# Tuning an antibody Fv against a LuxR-type helix-turn-helix domain

The target is an HTH luxR-type domain-containing protein from Bacillales, and the sequence may cover only one domain of it.

Target sequence: MKSDGKEYGLTKRELEILNLLSQGIRYKTIASKLYLSNGTVRNYASTLYDKLEVKNQEEAVQKARDTGLLS

Starting Fv: VH: QVQLQESGPGLVAPSQSLSITCTVSGFSRRIRRINWVRQPPGKGLEWLGMIYADGSAYYNSALKSRLSISKDNSKSQVFLKMNSLHTDDTARYYCARLQHGDDNYWGQGTTVTVSS VL: DIVLTQSPASLSASVGETVTITCRASGNVFIKLAWYQQKQGKSPQLLVYYASNLADGVPSRFSGSGSGTQYSLKINSLQPDDFGSYYCQHSSFTVTFGGGTKLEIK

Here is the predicted structure of the unmutated complex.
């Protein structure tokens, strides 16, 4: 295991959402699983991409694999 | 902690090129995302562009044809080049880390005057 | 391209007053909105990030709010040290600043 996301300032919730995104789980399903609104999930994804310094979900997942953020 | 310091030419003639260097410390590996911002005297902040850790750069669309941003990780430096200067390009130029929380850092800025 | 419209452009207020500065975005910015204070001759300093989080060391009399396209910075109990310029900022794969608000103390 390589990283817990602190280098990028990821919260536990953001790391949780990143792991779900890496599994191909859609925002709507993430919202349901985590008891959040769709808008809240979109806001989390927006801040997650900003913290990882990536432009989209594909890049976020790839960066997470490359830096060891996923288990 | 990240520290940023700009170094530039001070005075430049119109139609010439501007080169500014941002010296960066505090990254443990290669230089992460760095932005360039300028501020004309008495005016607001204007974003010029940024460079990502992988070396890809993005620019203010209005200035894109005149701008180039690059970096050298071995020297811990980020470079801004602007061609075809006008007197309107007179400003204080900053390099900045525009992240969230405690990852927001600005250099002191360097003043560039474009004058005949 | 996201445009940030800041209002008012300038504002005079007395010590102890409460003031509000607004930032309207031309499209949804998904709370990726920051506020900066800039004192004359100094670099900008972050006050608020992700719409409502105070940066470390910022007094609690500052607060940010908003979502979607409408965002505000509120300063309660204005102090002499609060005069200066304020900017909102949005970032995605490009960055945009608002036009600024100059706050002058009467």
């Amino acid at each position: 295991m390589k990283s817990d996301g602190k280098e990028y300032g990821l919260t536990k919730r953001e790391l949780e959402i990143l792991n779900l995104l890496s599994q191909g789980i859609r925002y709507k399903t993430i919202a349901s699983k985590l008891y959040l609104s769709n808008g809240t999930v979109r806001n989390y994804a927006s801040t997650l991409y900003d913290k990882l310094e990536v432009k989209n979900q594909e890049e976020a997942v790839q960066k997470a694999r490359d830096t060891g953020l996923l288990s | 902690q990240v520290q940023l310091q700009e170094s530039g030419p001070g005075l430049v003639a119109p139609s010439q090129s501007l080169s500014i260097t941002c010296t960066v410390s505090g990254f443990s590996r290669r230089i992460r995302r760095i932005n360039w911002v300028r501020q004309p005297p008495g005016k607001g902040l204007e974003w010029l562009g940024m460079i990502y850790a992988d070396g890809s750069a993005y620019y203010n669309s209005a200035l894109k044809s005149r701008l180039s941003i690059s970096k050298d990780n071995s020297k811990s430096q980020v470079f801004l080049k602007m061609n075809s200067l006008h007197t309107d390009d007179t400003a204080r130029y900053y390099c900045a880390r525009l992240q969230h929380g405690d990852d927001n850092y600005w250099g002191q800025g360097t003043t560039v005057t474009v004058s005949s | 391209d996201i445009v940030l419209t800041q209002s008012p452009a300038s504002l005079s207020a007395s010590v102890g007053e409460t003031v509000t500065i607004t930032c309207r975005a031309s499209g949804n910015v998904f709370i990726k909105l920051a506020w900066y204070q800039q004192k004359q001759g100094k670099s900008p300093q972050l006050l608020v990030y992700y719409a409502s989080n105070l940066a470390d060391g910022v007094p609690s009399r500052f607060s940010g709010s908003g979502s979607g396209t409408q965002y505000s910075l509120k300063i309660n109990s204005l102090q002499p040290d609060d005069f200066g310029s304020y900017y909102c900022q949005h970032s995605s794969f490009t960055v945009t600043f608002g036009g600024g608000t100059k706050l002058e103390i009467k």

The site combines a helical surface, running from target Arg42 to Lys51, with the loop from Glu53 to Lys55 and nearby Tyr8. In the starting design, VL lies along the helix, while VH meets the loop and offers arginines to the acidic Asp50 and Glu53.

Every structure and outcome here reflects how a prediction model sees the interface, and none comes from an experiment. Each candidate is built on, and compared with, the best design so far, called the incumbent. Antibody residues carry a VH or VL prefix and are numbered sequentially along each chain; all other residues belong to the target.

## 1. VH H100G

VH His100, in CDR-H3, packs against target Lys51. Replacing it with glycine gives higher predicted affinity, and this candidate becomes the incumbent.

The glycine makes no lasting contact, while a salt bridge appears elsewhere, between VH Asp54 and target Lys55. Removing a side chain may relieve crowding or let the CDR settle differently, though the contacts do not establish the cause.

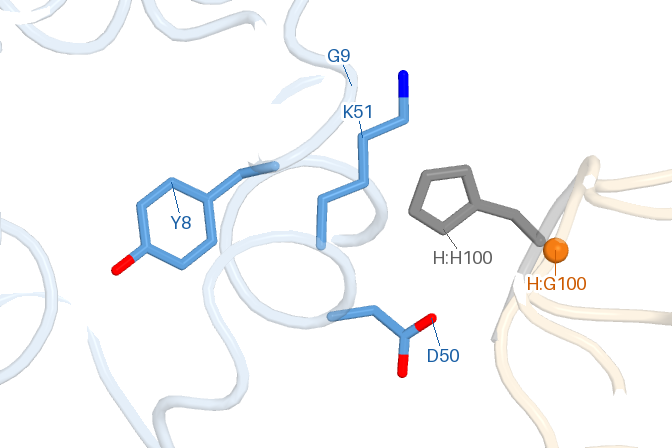
VH H100G is shown near target Tyr8, Asp50 and Lys51, with the old side chain in gray, the new residue in orange and target residues in blue. Each close-up shows one of several predicted models, with close polar atoms joined by dashes; the text follows the consensus of the predictions, so the two can differ.

## 2. VH S56W

In the incumbent, VH Ser56 of CDR-H2 hydrogen-bonds to target Lys55. With tryptophan in its place, predicted affinity is lower, so the serine stays.

The large ring finds no steady contact with the target. The substitution apparently gives up a well-placed hydroxyl and gains no packing in return.

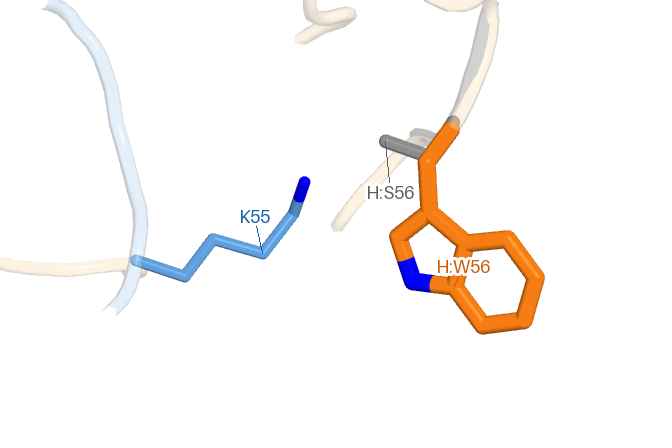
VH S56W is shown with target Lys55.

## 3. VH R32K

VH Arg32, in CDR-H1, packs on target Glu53 and forms a salt bridge with it. Lysine, which keeps the positive charge, lowers predicted affinity and is not adopted.

The lysine only grazes Glu53. It is shorter than arginine and lacks the broad, flat guanidinium group, so it may cover the glutamate less well. Charge alone does not seem sufficient here.

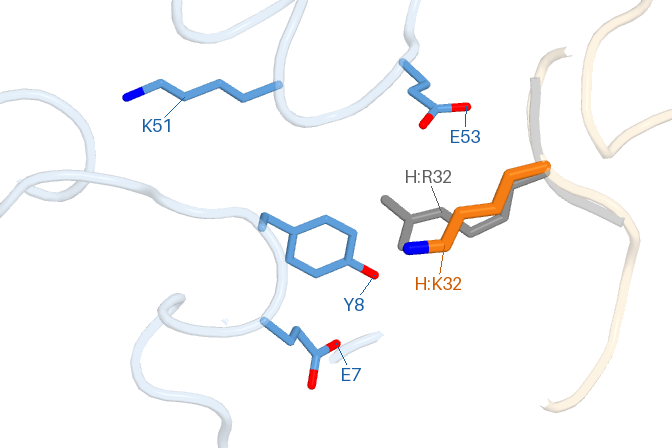
VH R32K is shown among target Glu7, Tyr8, Lys51 and Glu53.

## 4. VH S56Q

This candidate swaps VH Ser56, the hydrogen-bond partner of target Lys55, for glutamine. Predicted affinity falls, and the incumbent stands.

Glutamine makes only marginal contact with Lys55. That lysine gains a hydrogen bond from VH Tyr58 but loses its salt bridge with VH Asp54. Since tryptophan also fared worse, the position probably suits a short polar side chain.

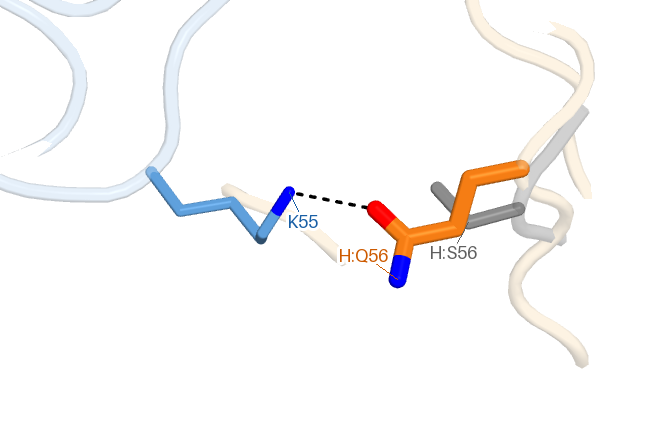
VH S56Q is shown beside target Lys55.

## 5. VL F30E + K32R

Both positions lie in CDR-L1. VL Phe30 packs on target Arg42 and Ser46, and its backbone hydrogen-bonds to Ser46; VL Lys32 packs on Ser46 and Asp50. With glutamate and arginine respectively, predicted affinity is far lower, and the pair is discarded.

The model cannot place this Fv with confidence. The new charges look complementary to Arg42 and Asp50, but they may not repay the cost of losing aromatic packing and shedding water. Neither substitution can be blamed individually.

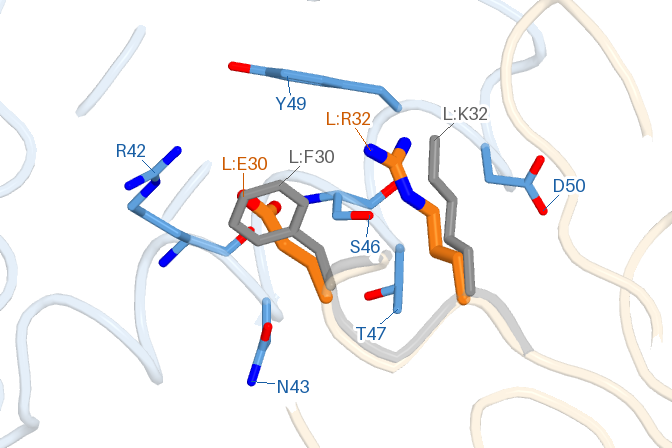
VL F30E + K32R is laid onto the earlier design's pose, near target Arg42, Ser46 and Asp50.

## 6. VL F30P

Here proline replaces VL Phe30, whose contacts are with target Arg42 and Ser46. The result is a steep drop in predicted affinity, and phenylalanine is retained.

No reliable pose emerges. Proline removes the aromatic ring, restricts the backbone and has no amide hydrogen to donate. Any of these could disturb the fit of CDR-L1 on the helix, including its backbone bond to Ser46.

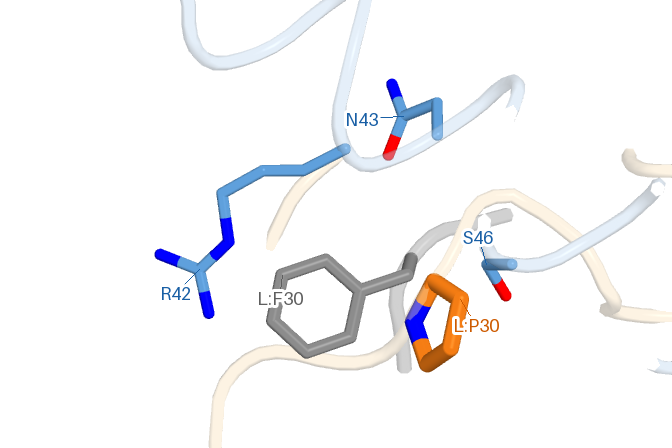
VL F30P is laid onto the earlier design's pose, beside target Arg42, Asn43 and Ser46.

## 7. VH Y52H

VH Tyr52, in CDR-H2, rests against target Glu53 and Lys55. Histidine offers a smaller, more polar ring. Predicted affinity is much lower, leaving the incumbent in place.

The histidine touches Glu53 but not Lys55, and the pose shifts. VH Arg32 leaves Glu53 for Glu7, and VH Arg33 loses its salt bridge with Asp50, although VH Ala53 gains a backbone hydrogen bond to Glu53. A ring large enough to span the target loop may help hold VH in register.

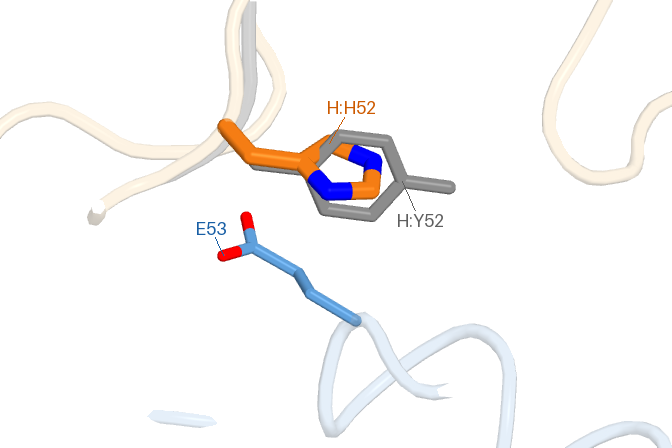
VH Y52H is shown with target Glu53, with the old binder laid onto the new pose.

## 8. VL Y50Q

VL Tyr50, in CDR-L2, packs on target Thr47, Asp50 and Lys51 and hydrogen-bonds to Asp50. Changing it to glutamine sharply reduces predicted affinity, so tyrosine remains.

The predicted placement of the Fv becomes uncertain. Glutamine can form hydrogen bonds, but it probably cannot replace a rigid ring that covers this stretch of helix while positioning a hydroxyl.

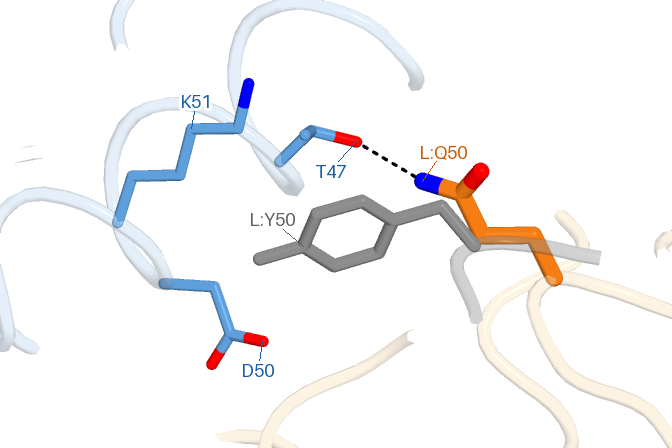
VL Y50Q is shown with target Thr47, Asp50 and Lys51.

## 9. VL F93Y

VL Phe93, in CDR-L3, packs on target Lys55 in the incumbent. Adding a hydroxyl to make tyrosine leaves predicted affinity about the same, and the substitution is not carried forward.

Tyrosine packs on the same lysine, and its hydroxyl appears to add nothing useful.

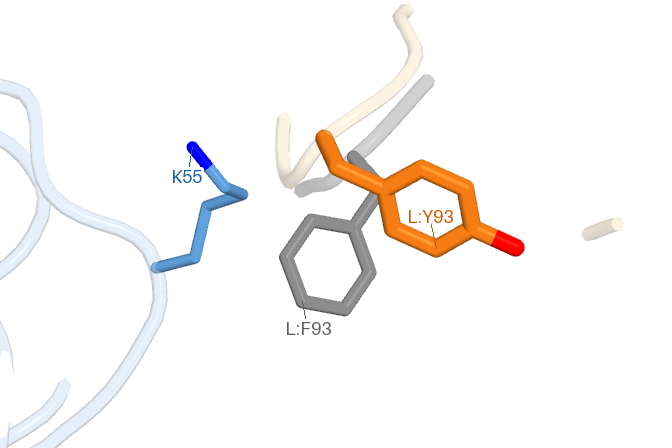
VL F93Y is shown next to target Lys55.

## 10. VL F93A

Alanine now replaces VL Phe93, removing the ring that lies against target Lys55. Predicted affinity is essentially unchanged, and the incumbent keeps its phenylalanine.

Alanine has no persistent target contact, and the salt bridge from VH Asp54 to Lys55 also disappears. The ring therefore seems dispensable. The result also cautions against using that salt bridge alone to explain candidates 1 and 4.

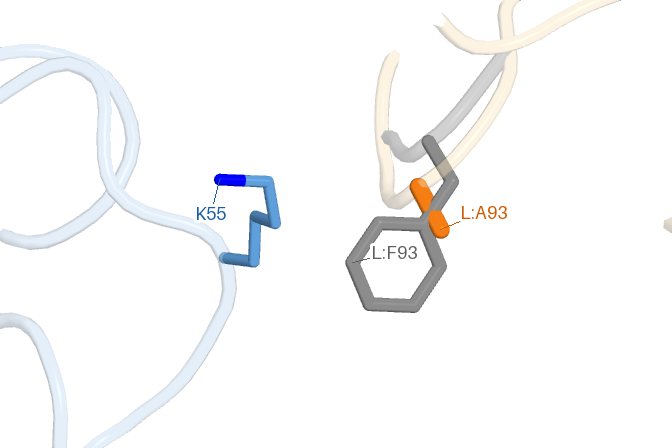
VL F93A is shown with target Lys55.

## 11. VH Y58Q + VL I31H

VH Tyr58, in CDR-H2, packs on target Lys55, while VL Ile31, in CDR-L1, packs on Asn43 and Thr47. Glutamine and histidine together bring far lower predicted affinity, and neither is kept.

The complex has no dependable predicted arrangement. Making both packing residues more polar may loosen both ends of the interface, but one substitution could also account for the whole loss.

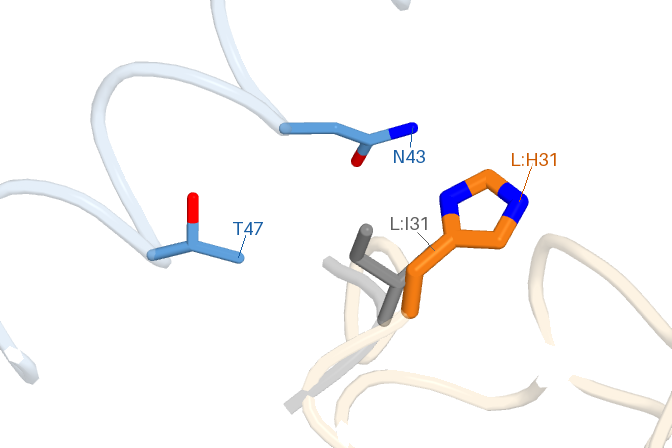
VL I31H is laid onto the earlier design's pose, near target Asn43 and Thr47.

## 12. VL K32L

VL Lys32 packs on target Ser46 and Asp50, without forming a salt bridge to the aspartate. Leucine raises predicted affinity, making this candidate, which also carries VH H100G, the new incumbent.

Leucine keeps both contacts and adds Thr47. The lysine was probably serving mainly as a hydrocarbon chain, and a branched nonpolar residue can fill that space without the cost of partly burying a charge.

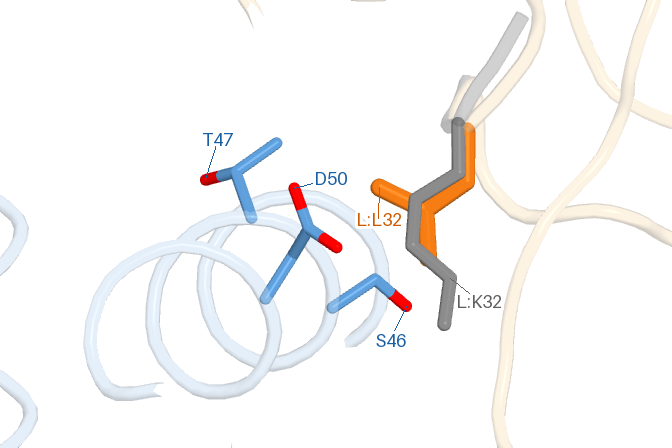
VL K32L is shown against target Ser46, Thr47 and Asp50.

## 13. VH R97Y

VH Arg97, in CDR-H3, forms a salt bridge with target Glu53. When it becomes tyrosine, predicted affinity is much lower, so the arginine is preserved.

The tyrosine does not engage the target steadily. VH Arg32 loses its packing on Glu53, VH Arg33 its backbone bond to Glu53, and VH Tyr52 its packing on Lys55, while VL Phe93 picks up contacts along that loop. This spread of changes suggests that the salt bridge organizes the surrounding interface.

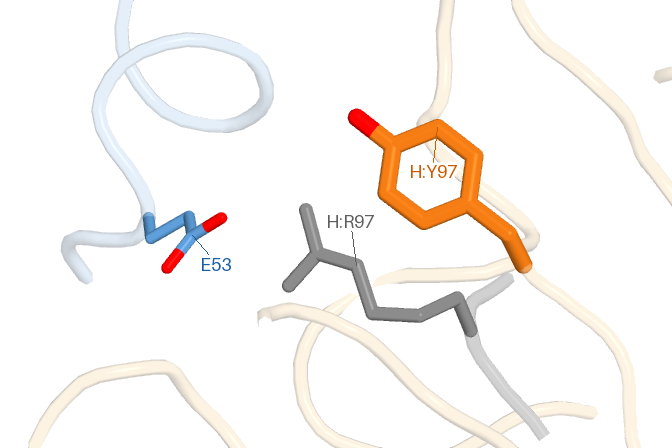
VH R97Y is shown with target Glu53.

## 14. VL L32I

VL Leu32, which packs on target Ser46, Thr47 and Asp50, is exchanged for its isomer isoleucine. There is little difference in predicted affinity, and leucine stays.

Isoleucine keeps Ser46 and Thr47 but no longer touches Asp50. Nonpolar packing on the first two may matter more than the exact branching.

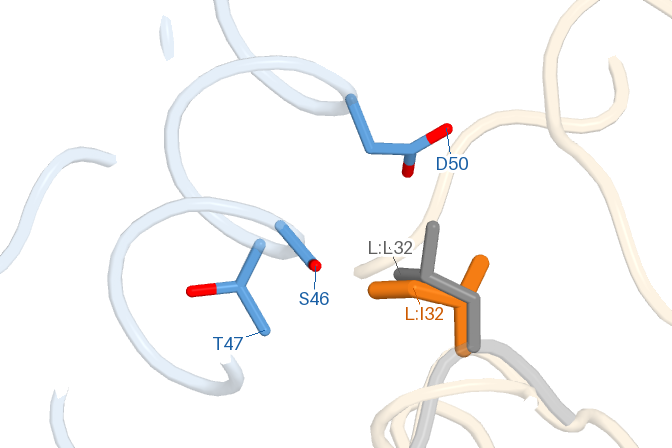
VL L32I is shown against target Ser46, Thr47 and Asp50.

## 15. VH R32Y + Y52W

In the incumbent, VH Arg32 packs on target Tyr8 and Glu53 and forms a salt bridge with Glu53, while VH Tyr52 packs on Glu53 and Lys55. With tyrosine and tryptophan respectively, predicted affinity is higher, and this candidate takes over.

VH Tyr32 still packs on Glu53, and VH Trp52 covers Glu53, Val54 and Lys55. VH Arg33 gains a salt bridge to Glu53, and the backbone of VH Gly100 now hydrogen-bonds to Asp50. VH Gln99 loses its contacts with Asp50 and Glu53, and VH Asp103 no longer sits close to the like-charged Glu53.

Broader coverage of the loop and a better arrangement of charges are plausible reasons, but neither substitution was tested alone. The salt bridge from VH position 32 appears replaceable in this setting.

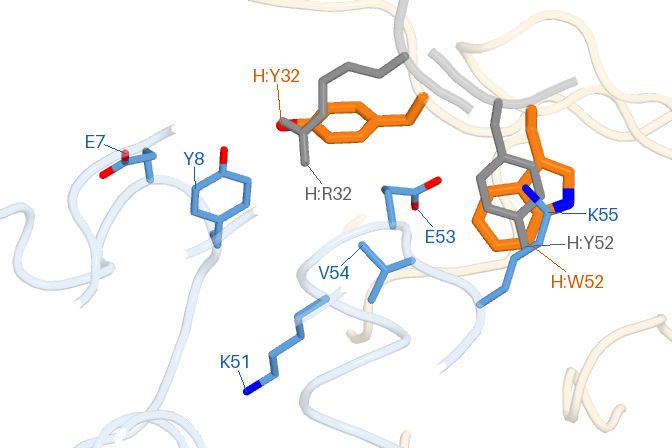
VH R32Y + Y52W is shown among target Tyr8, Glu53, Val54 and Lys55.

## The resulting design

The best design carries VH R32Y + Y52W + H100G and VL K32L. Its modelled interface is confident, and its predicted affinity is far higher than that of the starting Fv.

Final Fv: VH: QVQLQESGPGLVAPSQSLSITCTVSGFSRRIYRINWVRQPPGKGLEWLGMIWADGSAYYNSALKSRLSISKDNSKSQVFLKMNSLHTDDTARYYCARLQGGDDNYWGQGTTVTVSS VL: DIVLTQSPASLSASVGETVTITCRASGNVFILLAWYQQKQGKSPQLLVYYASNLADGVPSRFSGSGSGTQYSLKINSLQPDDFGSYYCQHSSFTVTFGGGTKLEIK

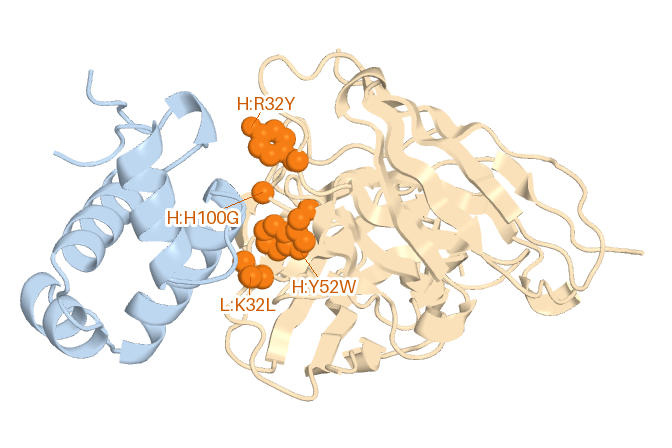
The whole final complex is shown with the target in pale blue, the binder in pale orange and the side chains that differ from the start as orange spheres.

## What this target wants from a binder

At the acidic center, the predictions favor arginines at VH 33, which pairs with target Asp50 and Glu53, and VH 97, which pairs with Glu53. Across the target loop they favor a large aromatic at VH 52, with tryptophan there and tyrosine at VH 32 as the best combination tried. Short serine suits VH 56, and glycine is preferred to histidine at VH 100.

Along the helix, the predictions favor aromatic and aliphatic packing: VL Phe30 against Arg42, leucine or isoleucine at VL 32 against Ser46 and Thr47, and VL Tyr50 with its hydrogen bond to Asp50. VL Ile31 and VH Tyr58 are prudent to keep, though they were only changed together. VL 93 tolerates both tyrosine and alanine.

The predictions argue against proline at VL 30, smaller polar replacements for the rings at VH 52 and VL 50, bulk at VH 56, lysine at VH 32 and giving up the charge at VH 97. They also suggest that a charged target residue does not always call for an opposite charge, since a close-packing neutral side chain can serve better.